Designing a minibinder against a Myxococcota 3-hydroxylacyl-ACP dehydratase

This site on 3-hydroxylacyl-ACP dehydratase from Myxococcota mixes hydrophobic side chains with charged groups and exposed backbone. A binder must cover the greasy surface while compensating the polar atoms it takes away from water.

The target sequence is MSEAPPVDAGPPWPPVAELVPHEPPMLLIEAVLDWSPERARISATVRPGSPFVHEGRLEASYCLEYMAQAIAAARGLQVRLSGEPPSMGVLLGSRELRLEVESLAVGDALELVVERVYVEGKLGSYACETWRAGQRVASATINVMSASAEDLAGGEGAQSS

The starting binder, 63 residues long, is MTKEEKKEAYRESRLLLERLLEIARRNLKNGEWKFDDPEEEKEFAKEAIELAKKYPGQASLLI

Predicted complex (target, then binder):
């Protein structure tokens, strides 16, 4: 039978490894710090073994991937709490990508803040920020699309043979 | 995955992410990018999904 609605999405939240498909070394985020259906705070640290770190530095544009993974964690928790089947999503673009610094250093502790602007069907938009030591270092509105095997298979119908 | 497969996954994921970042860099002073062609957008999404299937756990751009 149907269960009561999820009572609480409060701490402790699951490890991010259970919420996203990413695995080390591509898994860049560390923990859910706060979560609601509309907004999440996710921690990360710039690690020396990160795929995008070179000579102790991370170019700030790569914050886009950190924020994308934070969205994935927020959505993954929502899916888990709702009981919906898992789905895969892809970053399609960004609006208003802003970088306040050129780069970050290994050891920098980050907070990724992601806020749902809308999710309608397979499309979504999230306002995202990367924070370091109380200062915002990057922000973007990130556009996403959920994809399924059916969505991918639908491409054949447009092709003449 | 073998050690060699993980290295290749890493390389391909970085290359795919770099394609998006190149678009972003071209628009950085305005802070905006989008695909001009909806078919290009769909094709990029398919490439990202296929990369994720090819290298489970090691693909960028997943949400």
């Amino acid at each position: 039978m149907s269960e009561a609605p999820p009572v609480d999405a409060g701490p402790p939240w699951p490890p991010v490894a259970e919420l996203v498909p990413h695995e080390p070394p591509m898994l860049l985020i560390e923990a859910v710090l706060d979560w609601s259906p509309e907004r999440a705070r996710i921690s990360a640290t710039v690690r020396p073994g990160s795929p995008f770190v070179h000579e102790g530095r991370l170019e700030a544009s790569y914050c886009l991937e950190y924020m994308a993974q934070a969205i994935a964690a927020a959505r993954g928790l929502q899916v888990r709490l709702s009981g919906e089947p898992p789905s895969m999503g892809v970053l399609l673009g960004s609006r208003e990508l802003r970088l306040e610094v050129e780069s970050l250093a290994v050891g920098d502790a980050l907070e990724l803040v992601v806020e749902r602007v809308y999710v309608e069907g397979k499309l979504g938009s999230y306002a995202c920020e990367t924070w370091r030591a109380g200062q915002r270092v990057a922000s973007a509105t990130i556009n996403v699309m959920s994809a399924s095997a059916e969505d991918l298979a639908g491409g054949e119908g447009a092709q003449s043979s | 995955m073998t050690k060699e497969e993980k290295k290749e996954a890493y390389r391909e994921s970085r290359l795919l992410l770099e394609r998006l970042l190149e678009i972003a860099r071209r628009n950085l002073k305005n802070g905006e990018w989008k695909f001009d062609d909806p078919e290009e957008e769909k094709e990029f999404a398919k490439e990202a999904i296929e990369l994720a299937k090819k290298y489970p756990g090691q693909a960028s751009l997943l949400i």

All structures and binding effects here are computed, and none is measured. Each round mutates the template, the best design so far, and its mutations carry forward only if the prediction improves.

Round 1 changes I to M at position 63, the binder's C terminus, where isoleucine sits in a pocket lined by target A68, I71, L91 and V144. Computed binding holds about level, so the template stays. Methionine keeps the backbone hydrogen bond to target G89 and trades contact with target R75 and V90 for A72 and I142, apparently an even exchange.

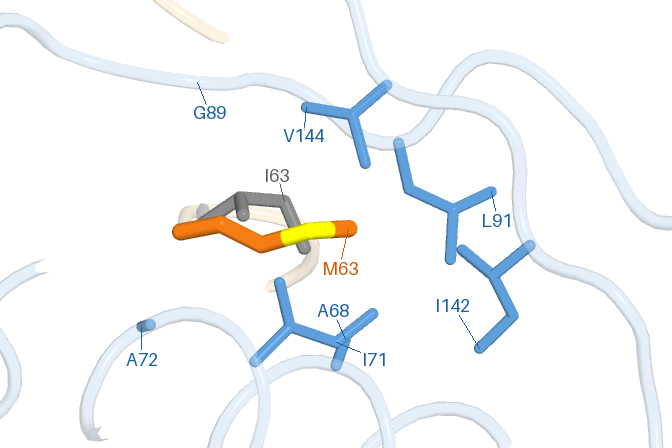
I to M at position 63, with the old side chain gray, the new one orange, and target residues including A68, I71 and V144 blue. In every panel, a dashed line is a polar contact in that particular model; the text counts only contacts that most of the models share.

Round 2 tries Q to D at position 58, a loop glutamine that hydrogen bonds to the backbone of target E23 and P24. The variant comes out behind in the prediction. It cannot be placed reliably, so its contacts are unknown. Plausibly, aspartate lacks the amide's donor hydrogens and is repelled by target E23.

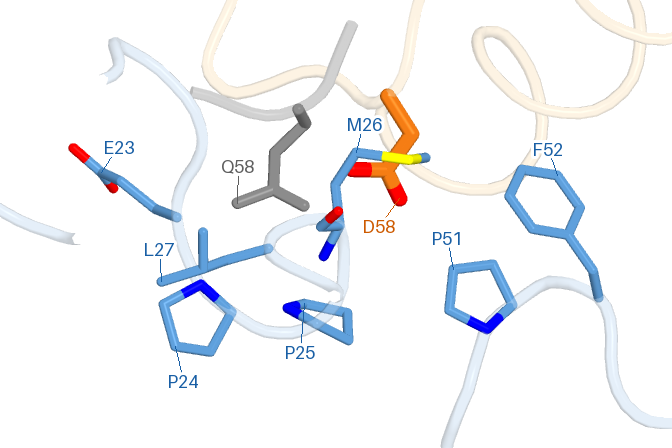
Q to D at position 58, overlaid on the earlier pose near target E23, P24 and P25.

Round 3 combines E to K at position 32 with E to Q at position 50. Binder E32 forms a salt bridge with target R95, while E50, on the second helix, has no lasting contact. The prediction is essentially unchanged. K32 rests against target R95 and Q50 stays unengaged, suggesting that the salt bridge is dispensable.

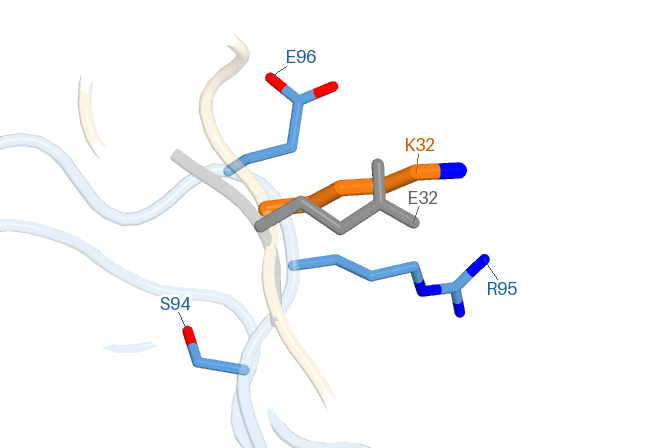
E to K at position 32, beside target S94, R95 and E96.

Round 4 makes Y to I at position 10, E to K at position 32 and L to S at position 62. The old residues meet target P51, R95, and the pair P21 and M88, respectively. Computed binding stays about the same. I10 still touches target P51, K32 has no stable partner, and the S62 backbone hydrogen bonds to target H22. Gains and losses may cancel.

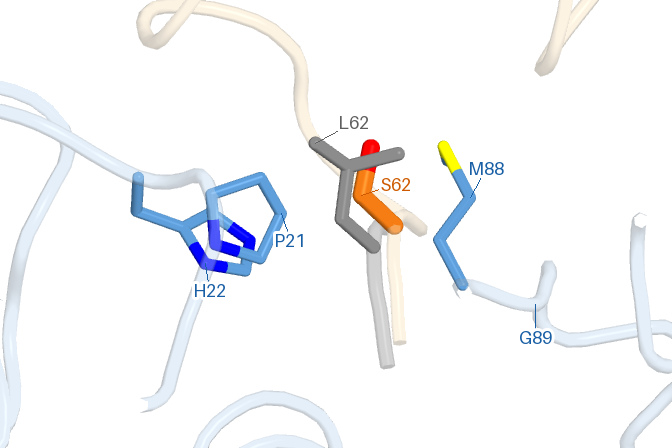
L to S at position 62, near target P21, H22 and M88.

Round 5 reverses a charge on the second helix, K to E at position 46, where lysine makes no persistent target contact. The result is roughly a tie, leaving the starting design as the template. Glutamate finds no partner either, which probably explains the indifference.

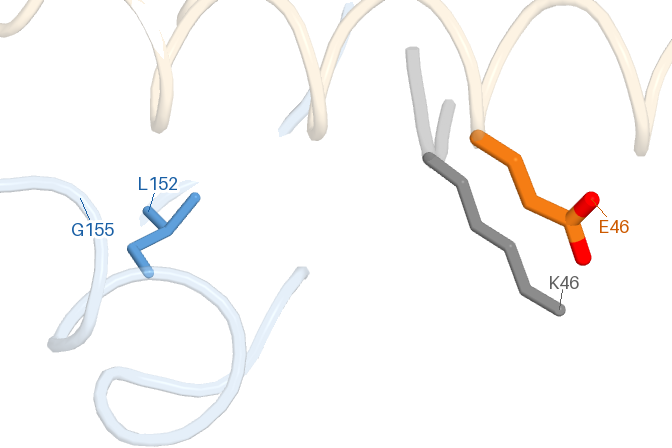
K to E at position 46, with target L152 and G155.

Round 6 changes F to L at position 35, a residue in the loop between the helices that only grazes target L92. Computed binding goes up, and L35 enters the template. Leucine touches the same residue just as lightly, so the contacts do not explain the gain.

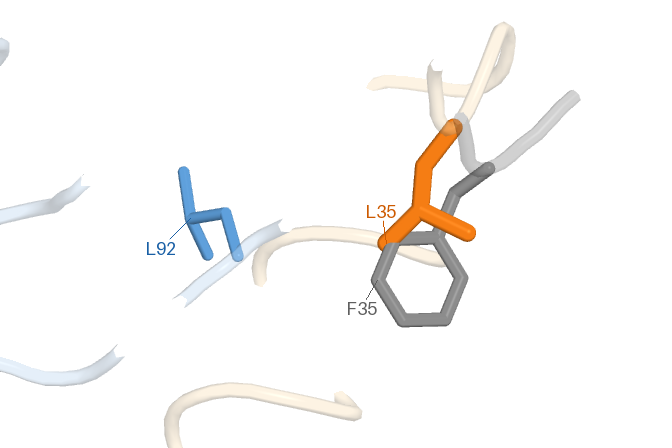
F to L at position 35, beside target L92.

Round 7 brings E to D at position 18, Q to Y at position 58 and I to V at position 63. Binder E18 hydrogen bonds to target Y62, Q58 bonds to the target backbone at E23 and P24, and I63 occupies its pocket. The trio comes out ahead in the prediction and is kept. D18 both bonds to and packs against target Y62, Y58 lies against target E23, and V63 stays in the pocket with a new backbone hydrogen bond to target R75. Binder W33 also gains backbone pairing with target L97. The shorter side chains may allow closer seating, but no single mutation can be credited.

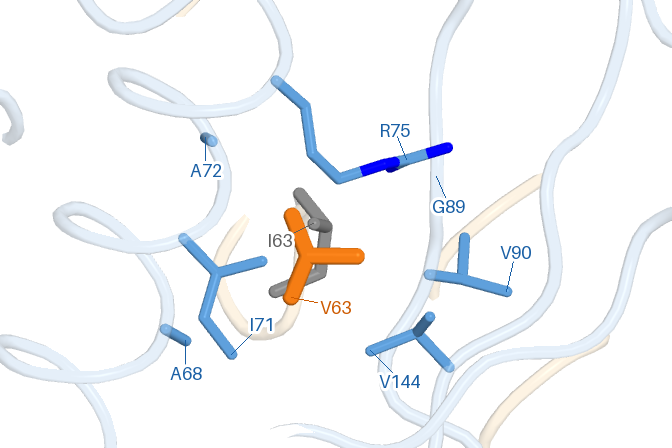
I to V at position 63, among target A68, I71, R75 and V144.

Round 8 pairs S to Q at position 13 with L to Y at position 61. Binder S13 touches target M26, while L61 rests on target L91 and hydrogen bonds through its backbone to target E65 and L91. Computed binding goes down sharply. Q13 loses its contact, and Y61 keeps the packing but neither hydrogen bond. The bulky ring may displace the binder's tail, though Q13 could share the blame.

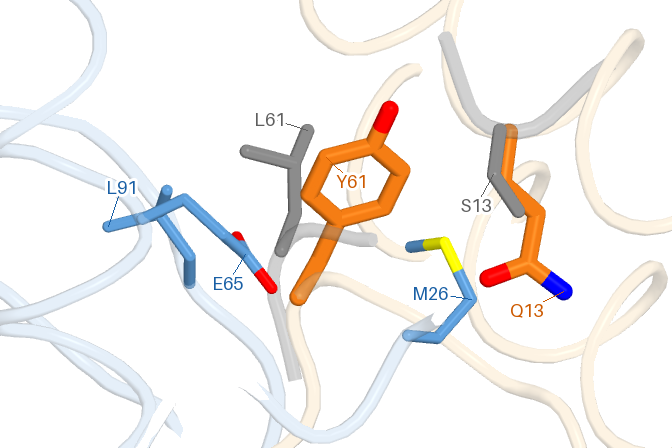
L to Y at position 61 and S to Q at position 13, with target M26, E65 and L91.

Round 9 tests W to F at position 33, where tryptophan lies against target S61, L97 and L99 and pairs with the L97 backbone. This variant falls behind in the prediction. F33 touches target S94 instead, and binder L35 loses its backbone bond to that serine. The larger indole probably holds this loop in register.

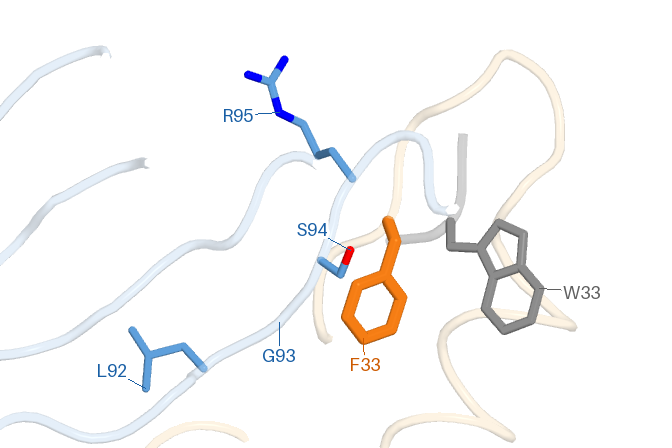
W to F at position 33, with the old binder overlaid on the new pose near target G93, S94 and R95.

Round 10 makes K to E at position 34 and L to I at position 62. The lysine brushes target S94, and the leucine contacts target M88. Computed binding rises, and both mutations carry forward. E34 lies against target R95 and hydrogen bonds to the backbone of target E96. I62 keeps the old contact and adds packing and a backbone hydrogen bond with target H22. An acid may suit the nearby arginine better than lysine does, but either mutation could be responsible.

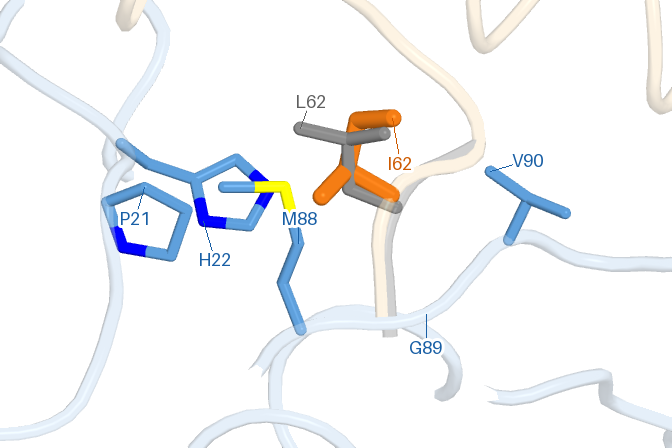
L to I at position 62, near target H22 and M88.

Round 11 enlarges two residues on the first helix, Y to W at position 10 and L to Y at position 17. Binder Y10 touches target P51 and bonds to its backbone, while L17 nestles among target F52, Y62 and E65. The pair comes out far behind in the prediction. W10 loses the hydrogen bond but reaches target F52, and Y17 adds bonds to the backbone of target S61 and E65. Binder D18 stops packing against target Y62, hinting that crowding outweighs the new contacts.

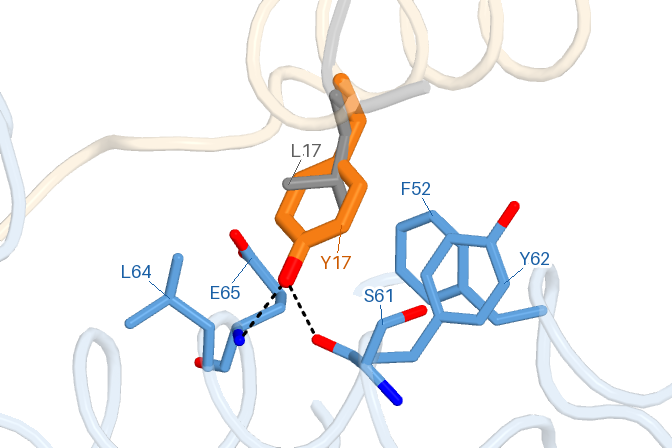
L to Y at position 17, among target F52, S61, Y62 and E65.

Round 12 joins K to W at position 53 with I to T at position 62. The lysine leans on target L152, and the isoleucine on target H22 and M88. Computed binding goes down. W53 keeps the same partner, while T62 hydrogen bonds to target H22 but gives up the packing. Lost hydrophobic contact may matter, yet serine is tolerated here in round 4, so the tryptophan may also be costly.

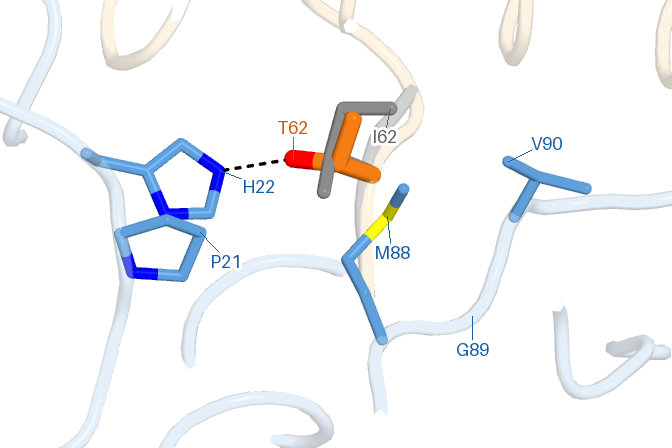
I to T at position 62, near target H22 and M88.

Round 13 introduces Y to R at position 10 and S to T at position 60. The tyrosine engages target P51, and the serine scarcely reaches target E65. The prediction puts this design ahead, making it the template. R10 shifts onto target P25 and M26, while T60 packs against target F52 and E65. Threonine's extra methyl may fill a gap and arginine's long chain may suit the target loop, but their effects are not separated.

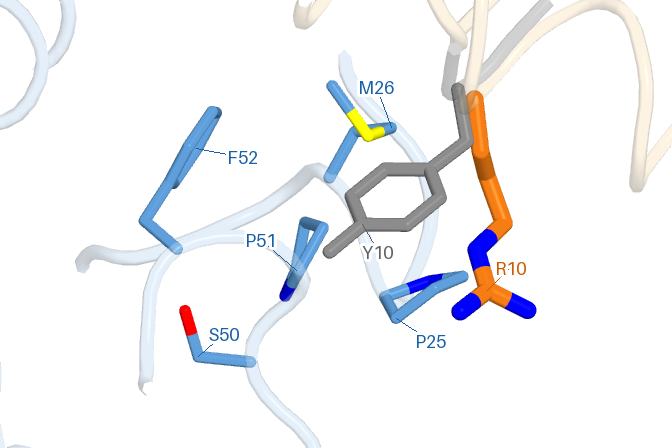
Y to R at position 10, with target P25, M26 and P51.

Round 14 changes E to Q at position 41, on the second helix, where glutamate touches target L92 and G93 and forms a salt bridge with target R95. Computed binding goes up, and Q41 is retained. Glutamine preserves the packing without the salt bridge. A neutral amide is probably cheaper to remove from water beside this nonpolar patch.

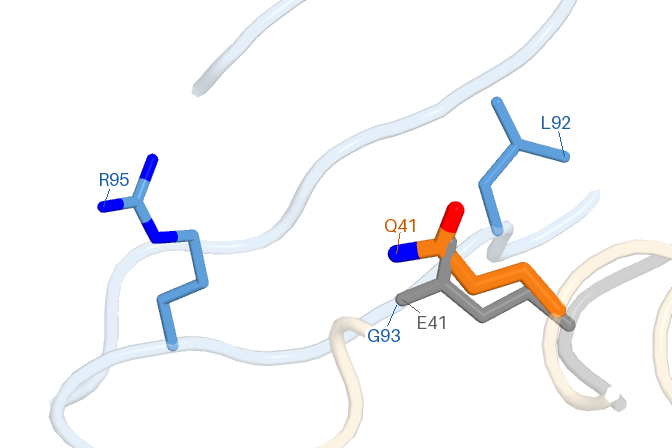
E to Q at position 41, beside target L92, G93 and R95.

Round 15 tries A to Y at position 45 and G to H at position 57. The alanine sits on target V90, and the glycine pairs with the backbone of target E23. Together they come out behind in the prediction. Y45 spreads to target L92, M145, A147 and D151, and H57 keeps its pairing while adding a bond to the backbone of target P21. These richer contacts do not explain the loss; strain or the burial of polar groups might.

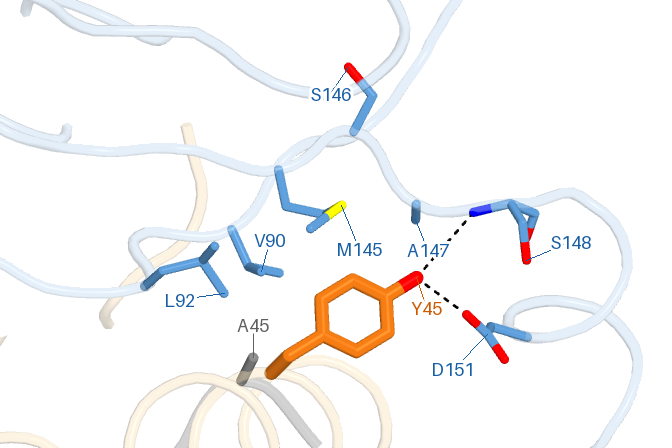
A to Y at position 45, with target V90, M145, A147 and D151.

Round 16 combines L to F at position 20 with Q to P at position 41. Binder L20 lightly touches target L64 and L91, and Q41 covers target L92 and G93. Computed binding drops steeply. F20 packs more fully, but P41 hardly reaches target L92, and binder V63 loses its bond to target R75. Proline likely disturbs the second helix, although wedging by phenylalanine cannot be excluded.

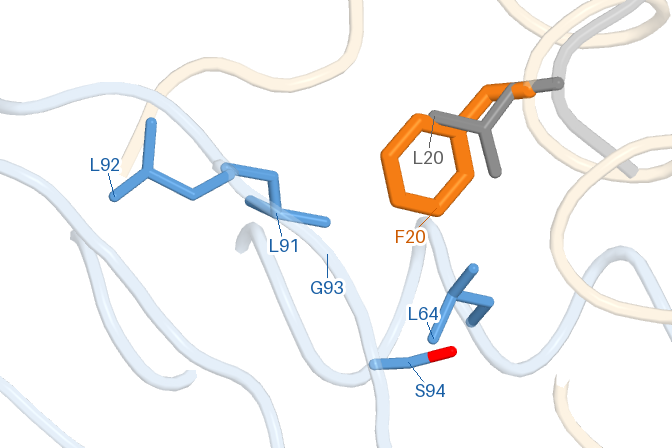
L to F at position 20, near target L64, L91 and G93.

The best design is the template from round 14, carrying the mutations of rounds 6, 7, 10, 13 and 14. It comes out far ahead of the start in the prediction, with a confidently modelled interface.

Its sequence is MTKEEKKEARRESRLLLDRLLEIARRNLKNGEWELDDPEEQKEFAKEAIELAKKYPGYATLIV

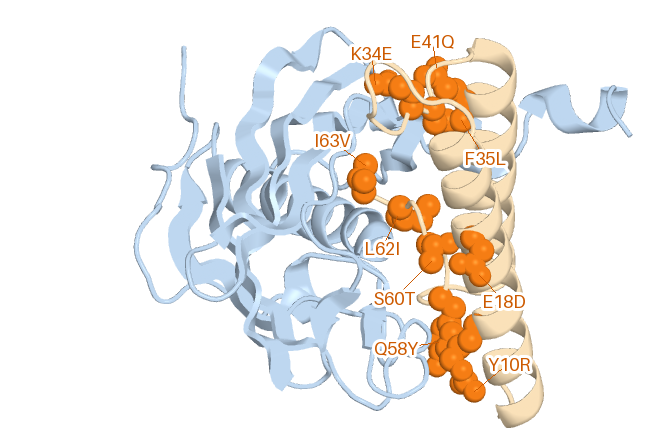
The final complex, with the target pale blue, the binder pale orange, and side chains that differ from the start as orange spheres.

The predictions favor a binder that pairs its backbone with the target's and supports that pairing with well-sized side chains. In the tail, L61 and V63 pair with target L91 and G89, with an aliphatic side chain at position 63 filling the pocket. In the middle loop, W33 and L35 pair with target L97 and S94. Single mutations support tryptophan over phenylalanine at 33, leucine over phenylalanine at 35, and neutral glutamine over glutamate at 41. On the first helix, L17 and L21 supply hydrophobic packing around target Y62. Binder R10, D18, E34, Y58, T60, I62 and V63 are favored only as members of combinations.

The predictions disfavor aspartate at 58 and, less certainly because the mutations come in pairs, proline at 41 and bulky rings at 17, 20, 45 and 61. At this site, they appear to reward a close fit more than added contacts.